Designing a minibinder against CIC11C00000003294

The target is CIC11C00000003294, with this sequence: MLSTTPYYAVIFTSKLQDLSEEDLLLYAKLSDRMVELAADQDGYLGVDSARNEVGITVSYWRDLESIKEWKTNSEHTMARNQRKLFYKHYNTRIAVVEREYEFGLI

The starting binder has this sequence: QREGERLYSAELPIPVRDEDGNYVRAEFERVEYYESDSEKLWNKARDVWREAHRHGKNGSEVADAALQALLLLSFSAFAAQ

The predicted pose of the binder on its target:
Amino acid sequence: MLSTTPYYAVIFTSKLQDLSEEDLLLYAKLSDRMVELAADQDGYLGVDSARNEVGITVSYWRDLESIKEWKTNSEHTMARNQRKLFYKHYNTRIAVVEREYEFGLI
Amino acid sequence: QREGERLYSAELPIPVRDEDGNYVRAEFERVEYYESDSEKLWNKARDVWREAHRHGKNGSEVADAALQALLLLSFSAFAAQ
């Protein structure tokens, strides 16, 4: 992915609660919808994610204002206690991406 | 009436049960709610979803409908598009 630098990365790391099969499926559906909504936000540039025991989602944004607007919208939508249902721990870091290098297709 | 708070609308699943307490079908109730009430409604929809999901084949339509309500309630602030 090549974008005009600098741009911003929101790095979300998490560990899930010991979820039932039902709640794990629900989490996956809510997460998919959250990504869809992020992709429609002004300033969204992309996302990468993976999960083993630790989940890591990195979303990419044009500027800090775009991140602020996304954060405000998502906090009002997804209540804090819903996060407590799914996560044992989570952390968010915001970083500047100063340079990008890419190889491969897709 | 809550001044300044956005009002939302959703279709919530209401379980219909037989005499033994088993799910028969979902009926839907259109409700209006303030954002501050969304957690309570979300929890109700989740309970319907969990139980319908546990009933497998006979609960799949109810489970799908409850999931749609959960998605709507979870992300209602984005309904302004």

Every structure described here, and every gain, loss or tie, is a computed estimate rather than a measurement.

The first variant, R46M+L67W, gives a predicted loss against the starting design. The binder's Arg46 only grazes the target's Leu26 and Leu85, while its Leu67 rests against the target's Lys29. The variant cannot be placed reliably on the target, so its contacts are unknown. A bulky tryptophan may crowd Lys29, but either mutation could be responsible.

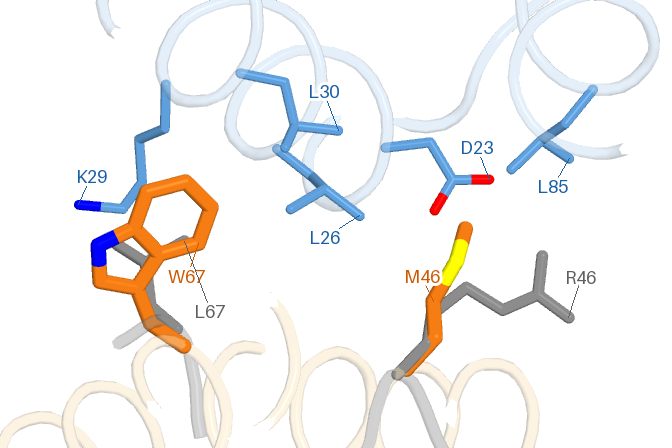
R46M and L67W near the target's Leu26, Lys29 and Leu85, with old side chains gray, new ones orange and target residues blue. Throughout, dashed lines are the polar contacts of just the one model drawn; only those that persist from model to model count as bonds in the text.

R50A+R54K+L70D also brings a predicted loss. In the starting binder, Arg50 and Arg54 form salt bridges with the target's Asp23 and Glu22, and Leu70 touches the target's Leu26. No dependable model of the new complex emerges. Alanine cannot form a salt bridge, and aspartate puts a charge where two leucines met, so both are plausible costs.

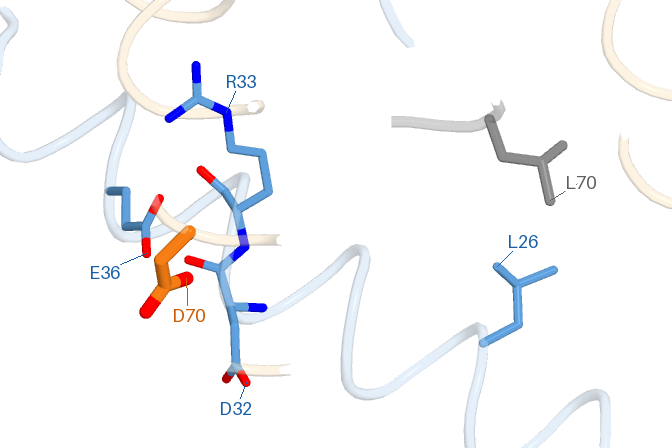
L70D near the target's Leu26 and Arg33, with the variant overlaid on the earlier pose.

With S74M+A77H, the prediction is essentially unchanged. Where the binder's serine and alanine hardly reach the target, Met74 lies against its Leu30, Thr77, Met78 and Gln82, and His77 hydrogen-bonds to its Asn73 and touches its His76. More contact does not automatically make a better design, and the starting sequence stays.

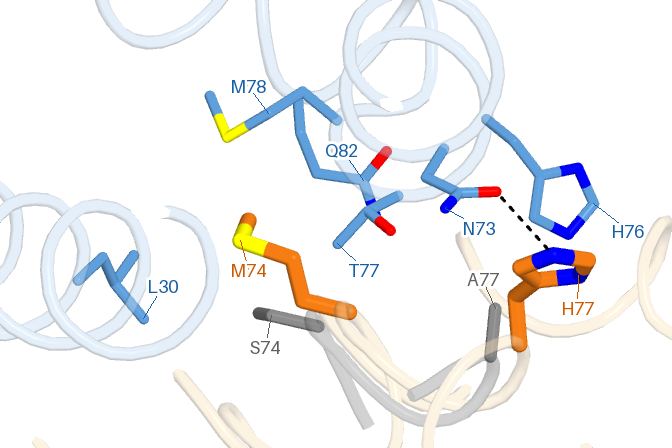
S74M and A77H with the target's Leu30, Asn73, His76, Thr77, Met78 and Gln82.

F28Y+H53R yields a predicted gain. The binder's His53 touches only the target's Glu22, whereas Arg53 forms a salt bridge with it and also reaches Leu25. The binder's Arg50 now pairs with Glu22 too, and its Gln68 hydrogen-bonds to the target's Arg33. Position 28 makes no lasting contact as either residue. A long, positive side chain beside an acidic patch is the likelier explanation, though a contribution from Tyr28 cannot be excluded. Both mutations are carried forward.

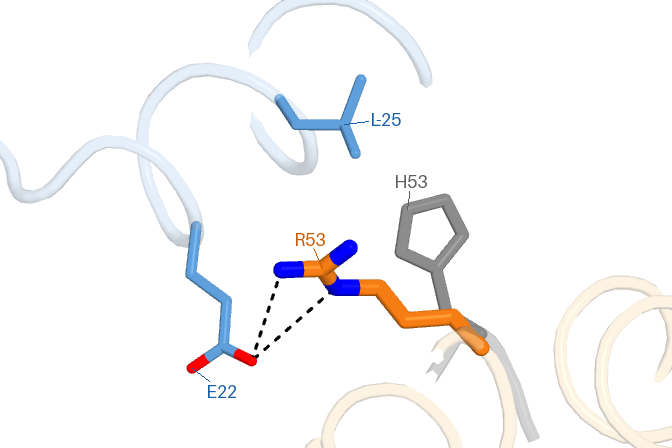
H53R beside the target's Glu22 and Leu25, with the old binder overlaid on the new pose.

For W42F+Q68V, the predicted loss against the new best design is large. The binder's Trp42 lies against the target's Gln82 and Leu85, and phenylalanine offers less surface to cover them. Valine cannot reproduce the hydrogen bond from Gln68 to the target's Arg33. Either could matter, and the modelled complex is too uncertain to say more.

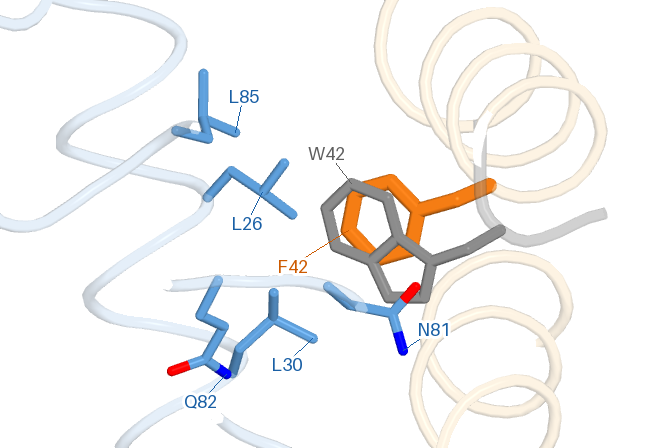
W42F with the target's Leu26, Gln82 and Leu85.

E39Y+R50H+F75T produces a large predicted loss, again without a trustworthy placement. Beforehand, the binder's Glu39 hydrogen-bonds to the target's Asn81, Arg50 pairs with Glu22 and Asp23, and Phe75 nestles among Met34, Leu37, Trp70, Asn73 and Thr77. A small, polar threonine would probably leave that largely hydrophobic site underfilled, and a mostly neutral histidine is a weak partner for acids.

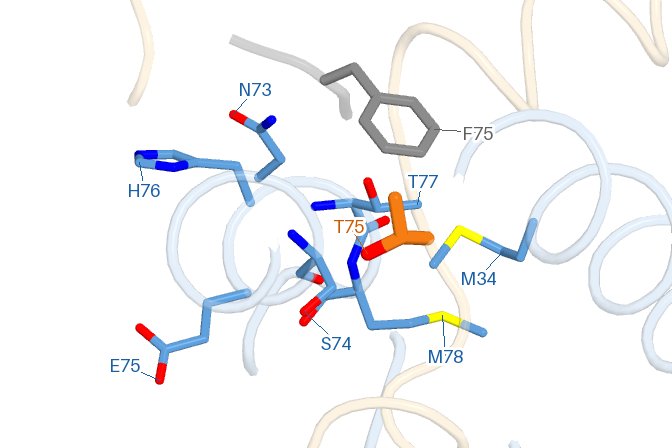
F75T near the target's Met34, Asn73 and Thr77, with the variant overlaid on the earlier pose.

S38Q+W49F delivers a large predicted gain. The binder's Trp49 touches the target's Glu22, Leu25 and Leu26, and the smaller Phe49 keeps only the first two. Meanwhile the binder's Trp42 reaches Leu26, and its Leu71 and Phe75 reach the target's Leu30, although Arg50 lets go of Glu22. Position 38 has no consistent contact before or after. The smaller ring may let both binder helices settle better, but its effect is not isolated. This variant becomes the best design so far.

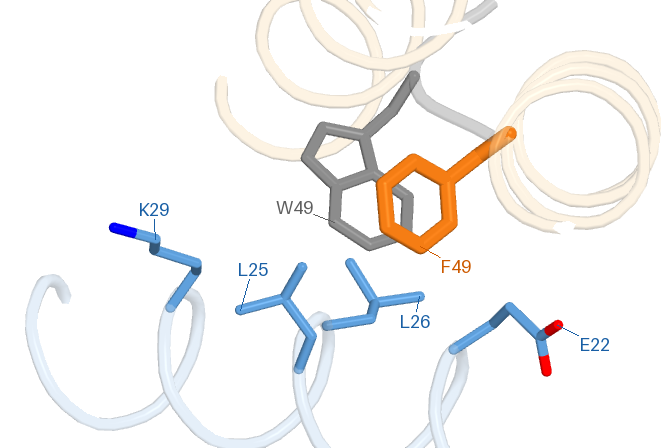
W49F with the target's Glu22, Leu25, Leu26 and Lys29.

E35D+F49M results in a large predicted loss. The binder's Met49 keeps contact with the target's Glu22 but trades Leu25 for Leu26, and Arg53 also leaves Leu25, which the binder's Leu67 now touches. The shorter Asp35 gives up a faint contact with the target's His76. A flexible methionine may be a poor substitute for a flat, rigid ring here.

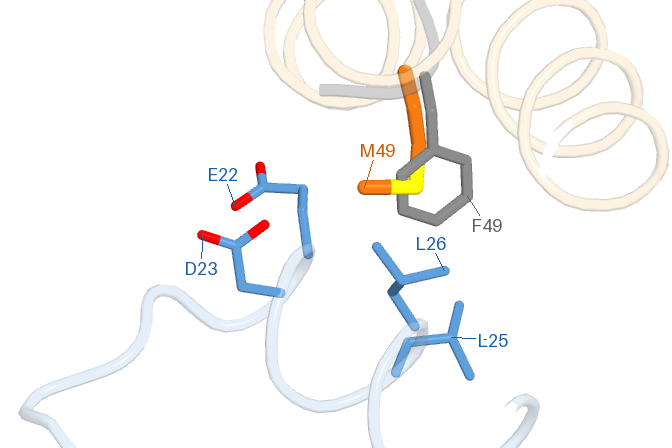
F49M with the target's Glu22, Leu25 and Leu26.

F49Y+R54P leads to a large predicted loss, and the binder's position on the target becomes uncertain. Tyrosine adds a hydroxyl to the ring that lies against the target's Glu22 and Leu25. Proline removes the salt bridge from the binder's Arg54 to Glu22 and, lacking a backbone NH, may also distort the first helix.

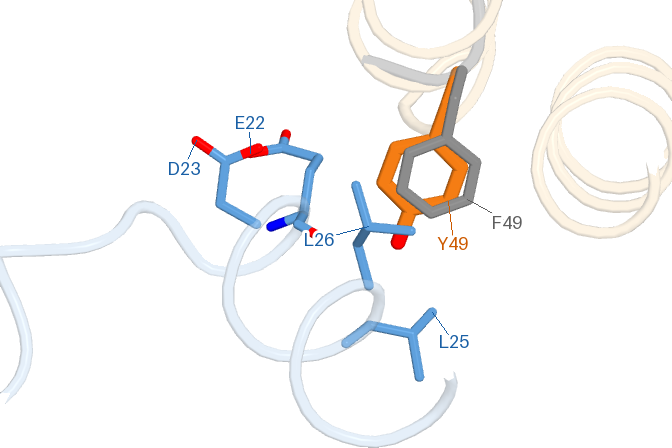
F49Y near the target's Glu22, Leu25 and Leu26, with the variant overlaid on the earlier pose.

R17K+S74T+A80S gives a predicted gain. Binder positions 17 and 80 have no persistent contact with the target in either form. Ser74 merely brushes the target, whereas Thr74, one methyl group larger, sits against its Leu30 and Thr77. The binder's Gln38 gains a hydrogen bond to the target's Gln82, and Glu39 moves from Asn81 to Gln82. Threonine may fill a small gap, though the three mutations share the credit. All are kept in the best design so far.

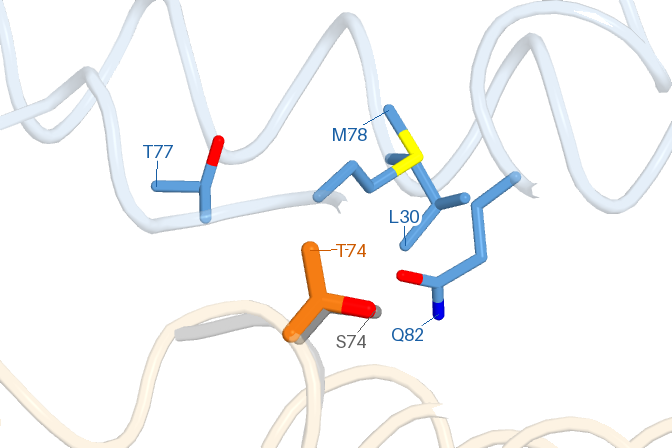
S74T with the target's Leu30, Thr77, Met78 and Gln82.

The predicted loss from L70M+F78L is large. The binder's Leu70 meets the target's Leu26, and its Phe78 fits against the target's Leu37, Trp70, Asn73 and Ser74. The variant has no convincing modelled complex. Both replacements remain hydrophobic, which suggests that shape matters too, perhaps especially the broad ring at 78.

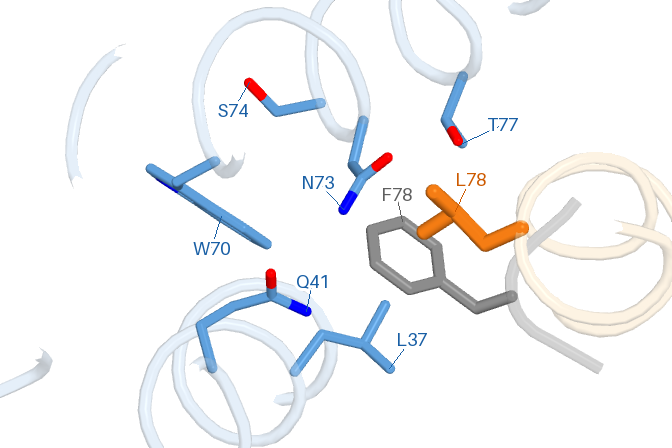
F78L with the target's Leu37, Trp70, Asn73 and Ser74.

Y28F+T74S, which reverses two earlier mutations, causes a large predicted loss. The binder's Ser74 leaves the target's Leu30 and Thr77 for Met78, with which it makes a backbone-to-backbone hydrogen bond. The binder's Gln38 and Glu39 lose their hold on the target's Gln82. This supports a role for the threonine methyl, although position 28, still not engaging the target, could act through the binder's fold.

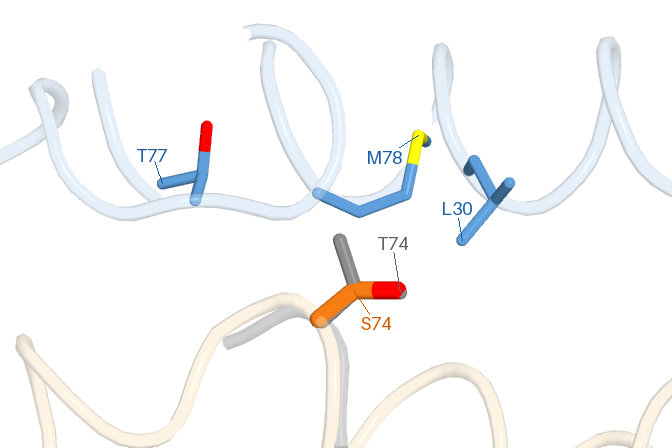
T74S with the target's Leu30, Thr77 and Met78.

F49W+Q68Y comes out as a large predicted loss. The binder's Trp49 again spans the target's Glu22, Leu25 and Leu26. Its neighbor Arg53 forms a salt bridge with Glu22 but no longer lies along that residue or Leu25, and Glu39 slips from the target's Gln82 back to Asn81. Position 68 has no regular contact in either design. The result agrees with a preference for phenylalanine at 49, though Tyr68 may contribute.

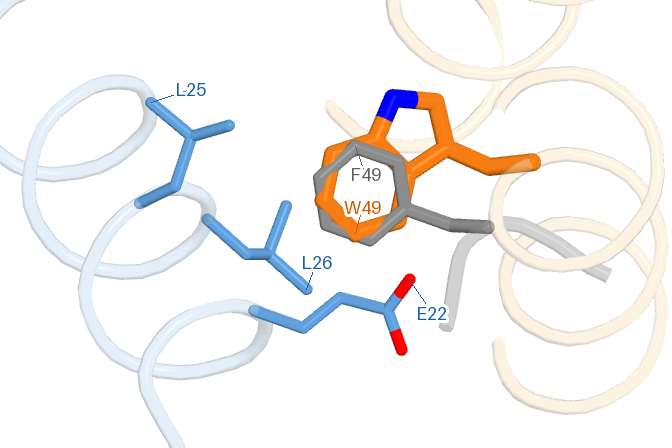
F49W with the target's Glu22, Leu25 and Leu26.

With E35T+E39S+F49Y there is a predicted loss. The binder's Glu35 hydrogen-bonds to the target's His76 in the best design so far, and Thr35 does not, while Ser39 scarcely reaches the target's Gln82. Tyr49 hydrogen-bonds to the backbone of the target's Glu22 and shifts from Leu25 to Leu26, and the binder's Arg53 leaves Leu25 as well. The new hydrogen bond apparently does not repay what is given up.

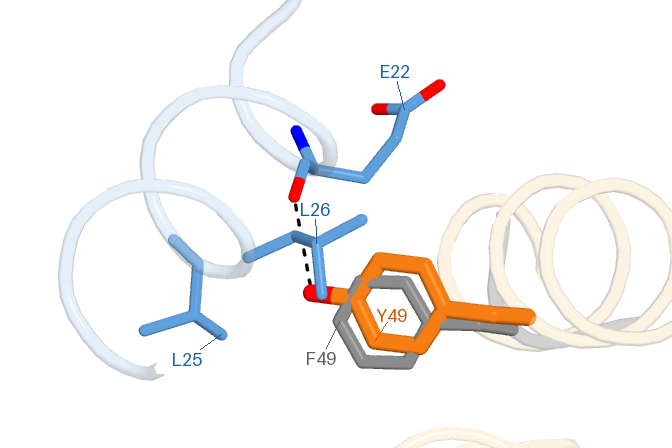
F49Y with the target's Glu22, Leu25 and Leu26.

E35G+R50Q+L70I registers a predicted loss. The binder's Gly35 drops the hydrogen bond to the target's His76, and Gln50 replaces the salt bridge to Asp23 with a hydrogen bond. Ile70 still touches the target's Leu26. The binder's Arg46 takes over the pairing with Asp23, so the contacts explain the result only partly. Glycine's tendency to loosen a helix may add to the cost.

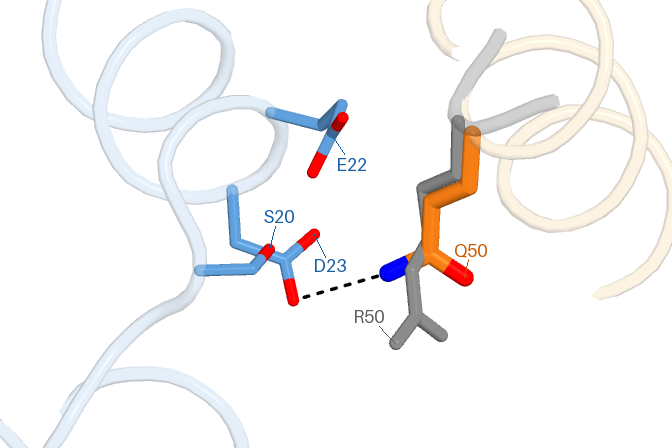
R50Q with the target's Ser20, Glu22 and Asp23.

T74V+F78N shows a large predicted loss, with no reliable arrangement of the two proteins. Valine is about the size of the binder's Thr74 but lacks its hydroxyl. The more drastic change is at 78, where a small, polar asparagine seems ill suited to replace a ring lying against the target's Leu37 and Trp70.

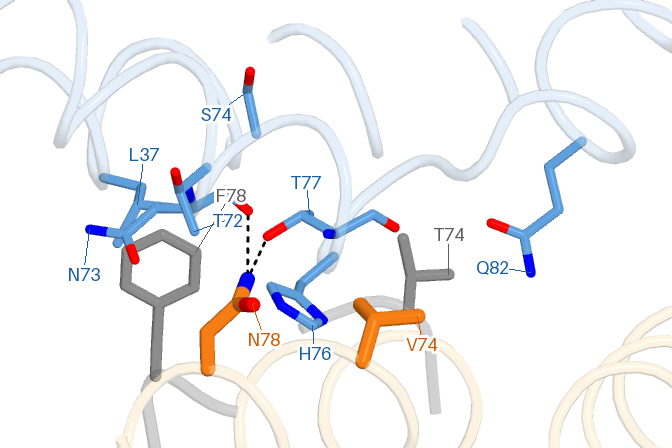
T74V and F78N with the target's Leu37, Asn73, Ser74, Thr77 and Gln82.

For E39I+R54K+F78Y, the outcome is a large predicted loss. The binder's Ile39 still touches the target's Gln82, and Lys54, like the arginine in the best design so far, only skims Glu22. Tyr78 keeps the target's Leu37, Trp70 and Asn73 but loses Ser74, and the binder's Gln38 loses its hydrogen bond to Gln82. The extra hydroxyl at 78 may fit poorly, but these modest shifts do not clearly account for so large an effect.

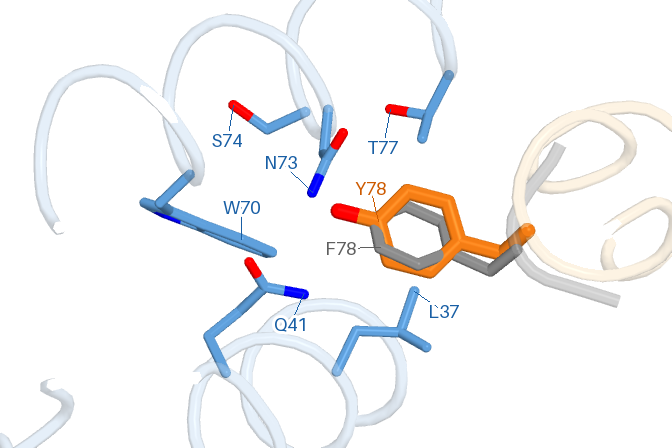
F78Y with the target's Leu37, Trp70, Asn73 and Ser74.

The best design overall carries R17K+F28Y+S38Q+W49F+H53R+S74T+A80S. It represents a large predicted gain over the start, and its interface is modelled with confidence.

Its sequence is: QREGERLYSAELPIPVKDEDGNYVRAEYERVEYYESDQEKLWNKARDVFREARRHGKNGSEVADAALQALLLLTFSAFASQ

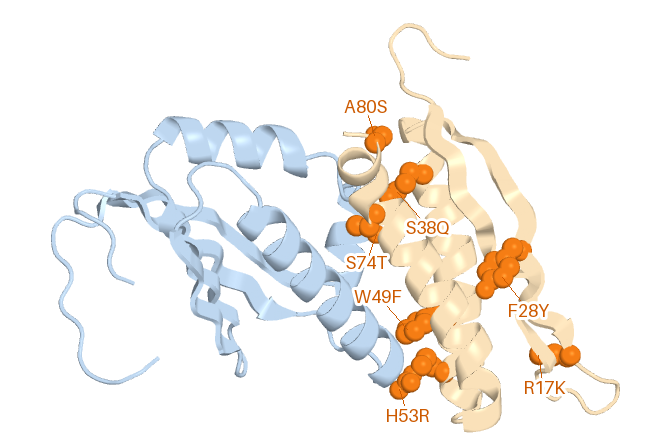
The whole final complex, with the target pale blue, the binder pale orange and side chains that differ from the start as orange spheres.

The predictions favor a binder that lays two helices across the target's hydrophobic surface, with polar contacts at the edges. Because mutations always come in groups, each positional preference is an inference. On the binder's first helix, the favored residues are a large Trp42 against the target's Leu26, Gln82, Leu85 and Phe86, and Phe49 against Glu22 and Leu25. Long, positive Arg50 and Arg53 suit the target's acidic Asp23 and Glu22. Near the other end of that helix, Glu35, Gln38 and Glu39 have the length and polarity to reach the target's His76 and Gln82.

On the second helix, the predictions favor leucines at 67, 70 and 71 along the target's Lys29, Leu26, Leu30 and Arg33, and a compact Thr74 against its Leu30 and Thr77. The binder's Phe75 and Phe78 cover the patch around the target's Met34, Leu37 and Trp70. The predictions disfavor variants that shrink these rings or add polarity to them, replace Phe49 with tryptophan, tyrosine or methionine, remove the charge at 50, or put proline or glycine in the first helix. They also give no reason to add contacts for their own sake, since a close fit appears to count for more than bulk.